# Designing a minibinder for an Akkermansia helix-turn-helix protein

## The starting design

The target is a helix-turn-helix protein, or one domain of it, from Akkermansia glycaniphila. All structures and binding outcomes here come from computer prediction, with nothing measured experimentally.

Target: MKKGQNIIGAQVRKRRNQLHLSQNRFATSCQLNGWQLSRETLSKIEAGLRCVTDAETLFLSQMLSCPVNYLMEGAQHDNILQAMRHSRDTGDGTAEHLEHDA

Starting binder: SEEEKMAILEALYDAMSAVIKSLLKEVAGELSEEDRDELEDALNNIKLDAIEEAQDIVDEEDAEEMMEALERAFDEFVRQARATVREYLRRRQ

Here is the predicted structure of the unmutated complex.
């Protein structure tokens, strides 16, 4: 994932495939454990087209039986900055009190 | 602009998602629930691979060349998706 709204999507996809879980089956497992995650939303997370919170990241690491650091691997500095910008744009909508989003 | 590149990727993702939804509708009732789930997963993997490749395409400086490459990538996605559907149907027949 080179550009996106999160930095974990590529590793989520990679780990899910290592476990031989379809998106539907993994999403169902998440739902049974308390997060009403649709397959569509999971797919957007994996594509980097949806922001993820720290809590969601931890939840995913637990469901994928991997450390959070595994999900963060490979993130490049520019990808991190892009995810931070999208989080600010969708999160609070506070204008440039975000200022310095660089 | 990075915002324009992101919007292009989102539009491409949505278009590919619509194609997958249409293909799955065409085979509704032709596959077991388990085989449909496997097909859906396979089609979404093709989509995600195509989106990953498109991230390099949107960095192309020549807008005309970029748009032509995006069109080819979408057409290739559709071709691959249809081939995958045919494969799953053939396995069940």
């Amino acid at each position: 994932m080179k550009k996106g709204q999160n930095i974990i999507g590529a590793q989520v996809r990679k780990r899910r495939n290592q476990l031989h879980l379809s998106q539907n089956r993994f999403a169902t497992s998440c739902q049974l454990n308390g997060w009403q995650l649709s397959r569509e939303t999971l797919s957007k997370i994996e594509a980097g087209l949806r922001c993820v919170t720290d809590a969601e990241t931890l939840f995913l690491s637990q469901m994928l039986s991997c450390p959070v650091n595994y999900l963060m691997e490979g993130a490049q500095h520019d990808n991190i900055l892009q995810a931070m910008r999208h989080s600010r744009d969708t999160g609070d909508g506070t204008a440039e009190h975000l200022e310095h989003d660089a | 602009s990075e915002e324009e590149k992101m919007a292009i990727l989102e539009a491409l993702y949505d278009a590919m998602s619509a194609v997958i939804k249409s293909l799955l509708k065409e085979v509704a009732g032709e596959l077991s629930e388990e085989d449909r789930d496997e097909l859906e997963d396979a089609l979404n993997n093709i989509k995600l691979d195509a989106i990953e490749e498109a991230q390099d395409i949107v960095d192309e400086e020549d807008a005309e060349e970029m748009m032509e490459a995006l069109e080819r990538a979408f057409d290739e996605f559709v071709r691959q998706a249809r081939a995958t559907v045919r494969e799953y149907l053939r396995r069940r027949q």

The 93-residue binder docks through its first two helices. Its Tyr13 and Leu48 rest around target Ala47, while acidic side chains on helix 2 meet target Arg13, Arg16, Arg25 and Arg39. Binder Glu2, Asp56 and Asp59 pair with the target's N-terminal lysines.

## The central patch and its surroundings

Problem: Is the M6N/D41T variant worth pursuing for binding?

Solution: No, it is predicted to bind far worse. In the starting design, binder Met6 lies against target Gly4 and His86, and binder Asp41 forms a salt bridge with target Arg16. The variant finds no reliable placement, and either mutation could be responsible.

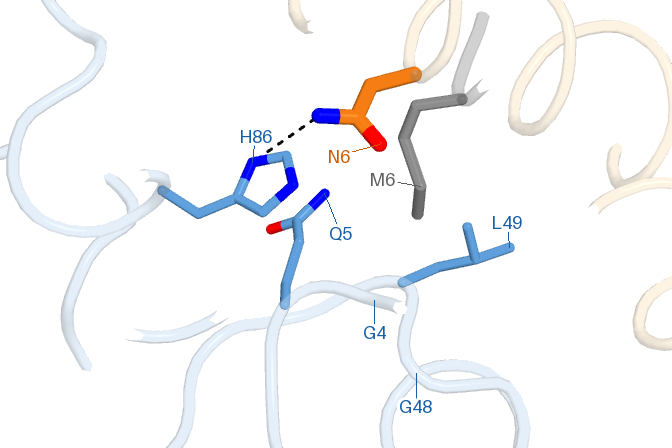
M6N near target Gly4, Gln5 and His86, with the old side chain gray, the new one orange and target residues blue. These views use one predicted model apiece and draw its polar contacts as dashes; only those that persist from model to model count as bonds in the text.

Problem: Good or bad for predicted binding: Y13F/D41N?

Solution: Good, and it becomes the current lead. Binder Phe13 gives up tyrosine's hydrogen bonds but nestles against target Ser43, Lys44, Ala47 and Leu49. Binder Asn41 loses the Arg16 salt bridge while still hydrogen-bonding to the target's Gln23 backbone. A plain ring may suit that partly nonpolar patch, though neither mutation is tested alone.

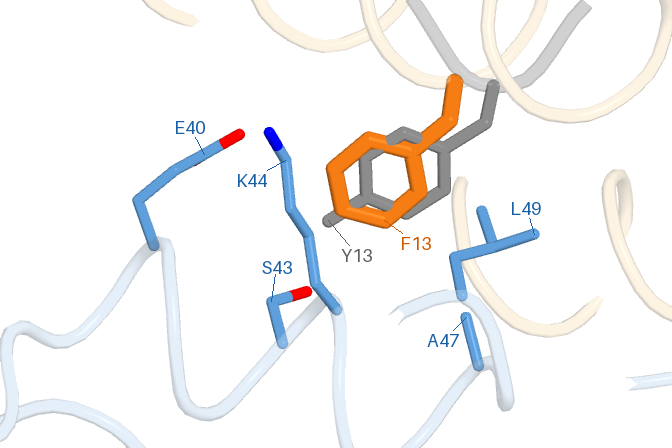
Y13F beside target Ser43, Lys44, Ala47 and Leu49.

Problem: Is Q55M/D59S a stronger binder than the current lead?

Solution: No, it is predicted to be about equivalent. Binder Met55 trades a hydrogen bond to the target's Lys3 backbone for contact with Lys3, Gly48 and Leu49, while binder Ser59 loses the Lys3 salt bridge. Gains and losses may cancel, and the lead stays.

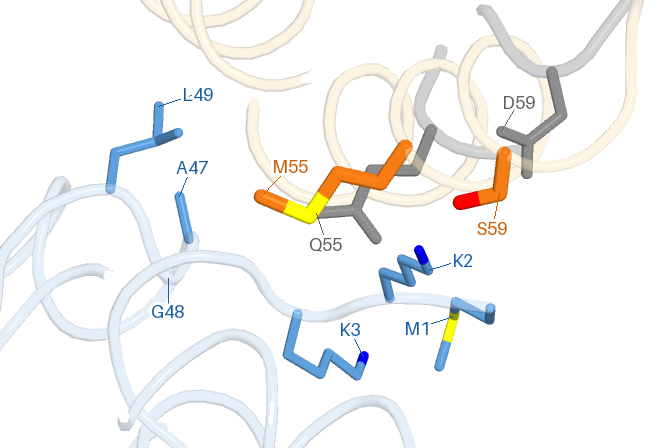
Q55M/D59S near target Lys2, Lys3, Gly48 and Leu49.

Problem: Does E10Y/F13N bind more tightly than the current lead?

Solution: No, far less tightly in the model, which cannot place it with confidence. The mutations remove binder Glu10, which hydrogen-bonds to target Gln5, and the Phe13 ring. Small, polar asparagine probably covers the ring's patch poorly, but Tyr10 may also hurt.

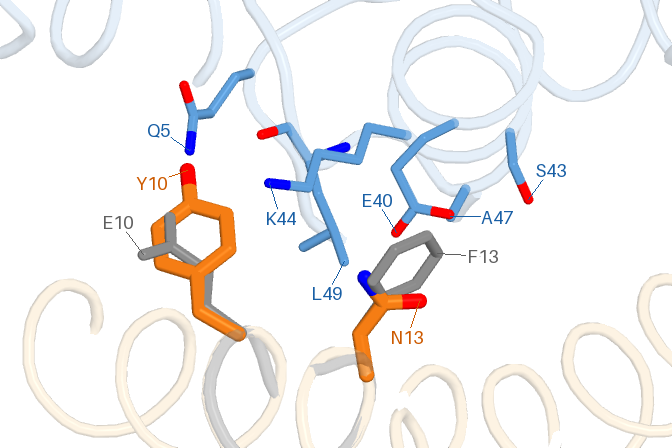
E10Y/F13N on the earlier pose, near target Gln5, Lys44, Ala47 and Leu49.

Problem: Could you tell me whether N41L/D49Y improves affinity?

Solution: No, predicted affinity drops sharply, and no dependable pose emerges. Leucine cannot make binder Asn41's side-chain hydrogen bonds, and tyrosine lacks the charge that pairs binder Asp49 with target Arg13. Both put bulky hydrophobic groups on a polar surface.

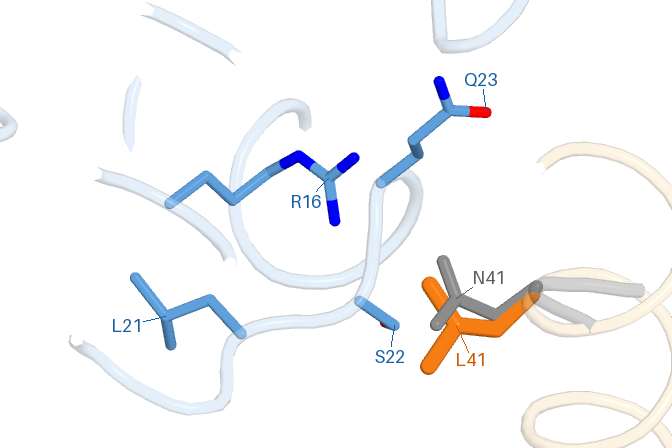
N41L on the earlier pose, near target Arg16, Ser22 and Gln23.

## Around the target's Arg39 and N-terminus

Problem: Is S17R/D56E worth pursuing for binding?

Solution: No, it is expected to bind worse. Binder Ser17 has no stable partner, whereas Arg17 forms a salt bridge with target Glu40 but approaches target Lys44. That repulsion may outweigh the gain. Binder position 56 makes no lasting contact before or after, though its effect is not isolated.

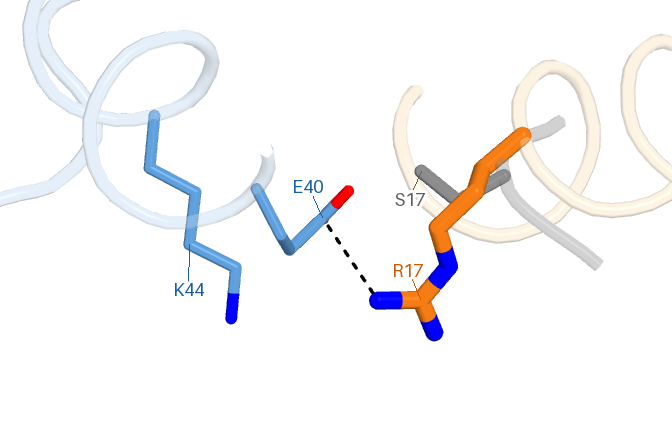
S17R beside target Glu40 and Lys44.

Problem: Good or bad for predicted binding: E34K/E40K?

Solution: Very bad, and the binder shifts to a different pose. Binder Glu34 only grazes target Arg25, but binder Glu40 pairs with target Arg39 and hydrogen-bonds to Asn24. Neither lysine finds a lasting partner, probably because this positive surface repels them.

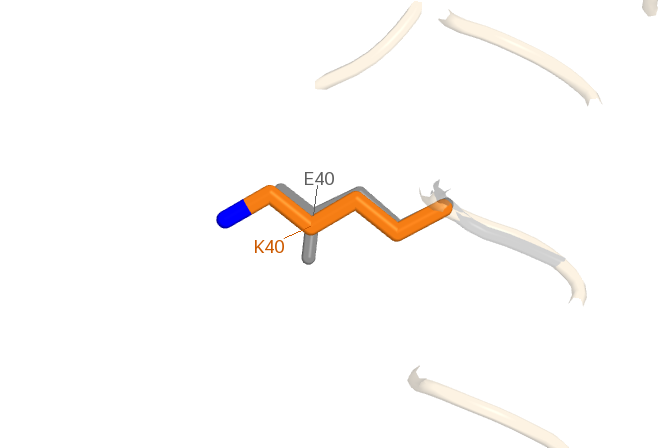
E40K with the old binder laid onto the new pose, where no target residue is near enough to draw.

Problem: Is Q55I a stronger binder than the current lead?

Solution: No, it is predicted to be weaker. Binder Ile55 loses glutamine's hydrogen bond to the target's Lys3 backbone and leans on Met1 instead. This short, branched side chain apparently misses the compensating contacts that methionine reaches.

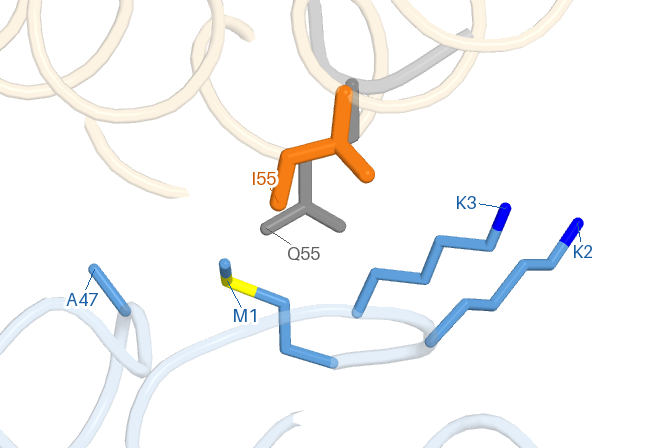
Q55I near target Met1, Lys2, Lys3 and Ala47.

Problem: Does S17D bind more tightly than the current lead?

Solution: No, about as tightly in the model, so the lead stays. Binder Ser17 has no regular contact, and Asp17 only brushes target Arg39, seemingly too little to matter.

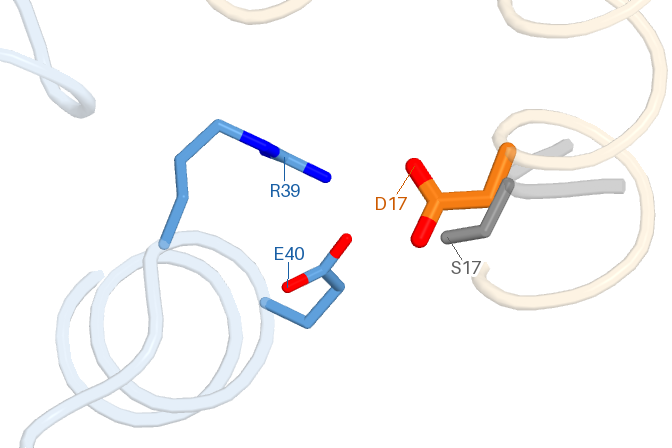
S17D near target Arg39 and Glu40.

Problem: Could you tell me whether E40N/D49S improves affinity?

Solution: No, computed affinity falls steeply, with no trustworthy docking. Binder Glu40 and Asp49 pair with target Arg39 and Arg13, respectively. The replacements are polar but shorter and neutral, suggesting that charge or reach matters at one or both sites.

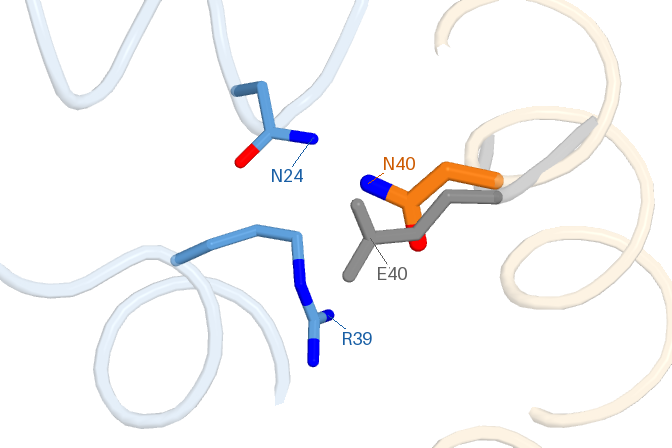
E40N on the earlier pose, near target Asn24 and Arg39.

Problem: Is S17D/Q55K worth pursuing for binding?

Solution: Yes, it is predicted to bind better and becomes the current lead. Binder Lys55 keeps the hydrogen bond to the target's Lys3 backbone, lies along that residue and also bonds to the Ala47 backbone. Binder Asp17 now forms a salt bridge with target Arg39, although it sits near the like-charged target Glu40. Since S17D alone changes little, the gain likely comes from lysine's long reach and donor tip, alone or together with Asp17.

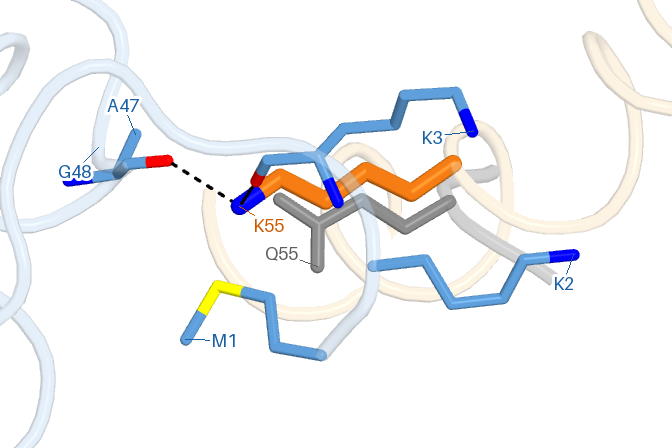
Q55K beside target Lys3, Ala47 and Gly48.

## The binder's framework and first helix

Problem: Good or bad for predicted binding: R36L/A63G?

Solution: Very bad, with no convincing pose. Neither binder Arg36 nor Ala63 holds a contact with the target, so the interface does not explain this. Glycine in helix 3 might destabilize the binder's fold.

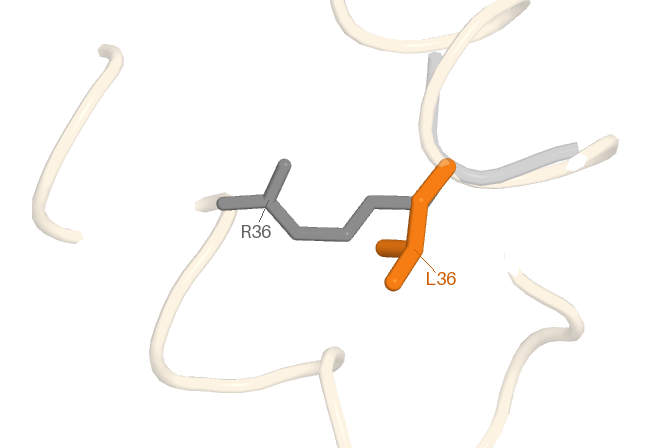
R36L on the earlier pose, with no target residue near enough to draw.

Problem: Is E2L a stronger binder than the current lead?

Solution: No, it is predicted to be far weaker and cannot be placed reliably. Binder Glu2 forms a salt bridge with target Lys3 and a hydrogen bond with Gln82. Leucine offers neither, so this end of helix 1 appears to need a polar anchor.

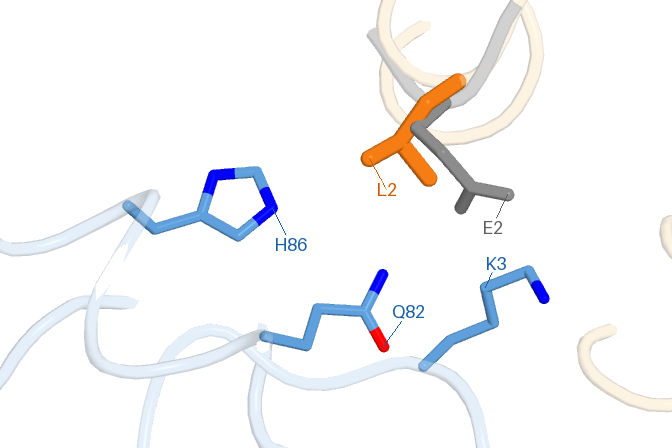
E2L on the earlier pose, near target Lys3, Gln82 and His86.

Problem: Does K5E bind more tightly than the current lead?

Solution: Yes, more tightly in the model, making it the current lead. Binder Lys5 sits against target Lys3, and glutamate turns that likely repulsion into a salt bridge. Binder Glu2 also gains contacts with target Gln82 and Arg85, and binder Asp56 settles against target Lys2.

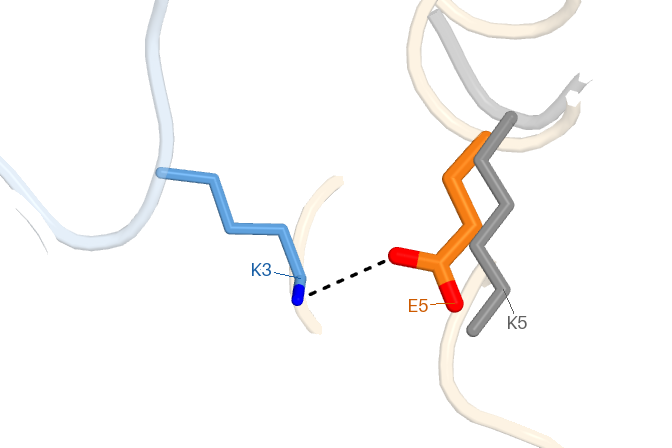
K5E beside target Lys3.

## The polar face of helix 2

Problem: Could you tell me whether D37H/E52R improves affinity?

Solution: No, predicted affinity drops sharply, leaving no credible pose. Binder Asp37 hydrogen-bonds to target Ser22 and Asn24, while binder Glu52 skims target Met1 and Lys2. Histidine may fit the former site poorly, or arginine may be repelled at the latter.

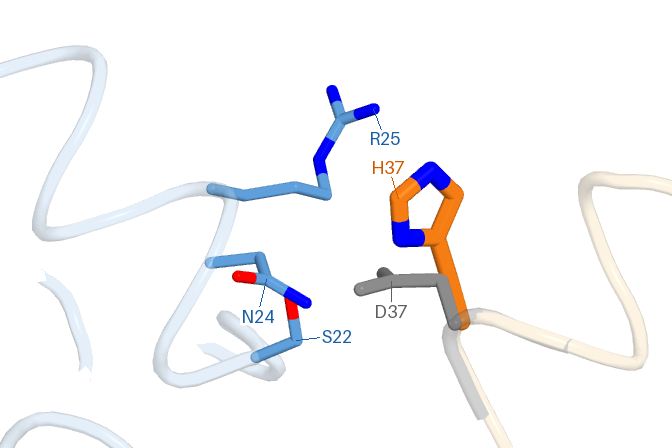
D37H on the earlier pose, near target Ser22, Asn24 and Arg25.

Problem: Is N45D worth pursuing for binding?

Solution: Not for binding, which is predicted to be about unchanged, so the lead stays. Binder Asp45 converts asparagine's side-chain hydrogen bond with target Arg13 into a salt bridge and keeps the backbone bond. Because binder Asp49 already pairs with that arginine, extra charge may add little.

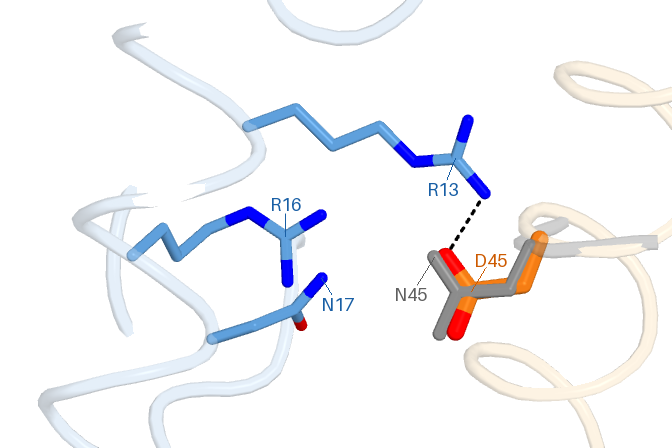
N45D near target Arg13, Arg16 and Asn17.

## What this target wants

The best design carries K5E/Y13F/S17D/D41N/Q55K. It is predicted to bind far better than the start, with a confidently modelled interface.

Final binder: SEEEEMAILEALFDAMDAVIKSLLKEVAGELSEEDRDELENALNNIKLDAIEEAKDIVDEEDAEEMMEALERAFDEFVRQARATVREYLRRRQ

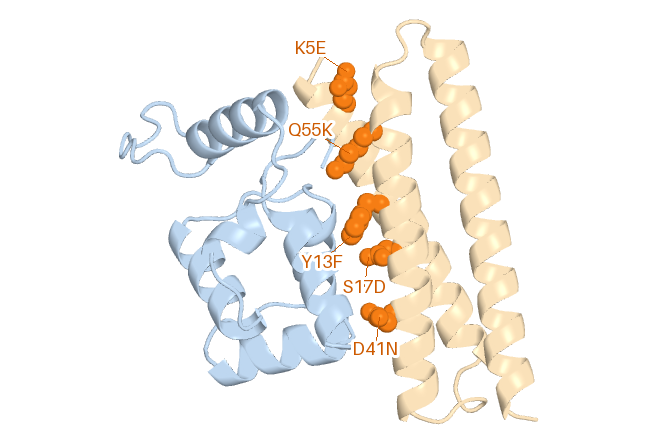
The final complex, with the target pale blue, the binder pale orange and side chains that differ from the start as orange spheres.

The predictions favor a small hydrophobic center, with binder Phe13 and Leu48 around target Ala47, surrounded by acidic and polar side chains. Binder Glu2 and Glu5, facing target Arg85 and Lys3, have the most direct support because single mutations test them. Paired mutations also argue for keeping binder Glu40 opposite target Arg39, Asp49 opposite Arg13, and Asp37 and Asn41 along target Ser22 to Asn24.

Acid is not favored everywhere. Binder position 55 does best with lysine, a long donor that reaches the target's backbone, and position 45 accepts asparagine or aspartate. The predictions discourage replacing polar anchors with hydrophobic residues, stripping the ring from position 13, and pointing positive charges at the target's basic side chains. Even positions away from the interface call for care.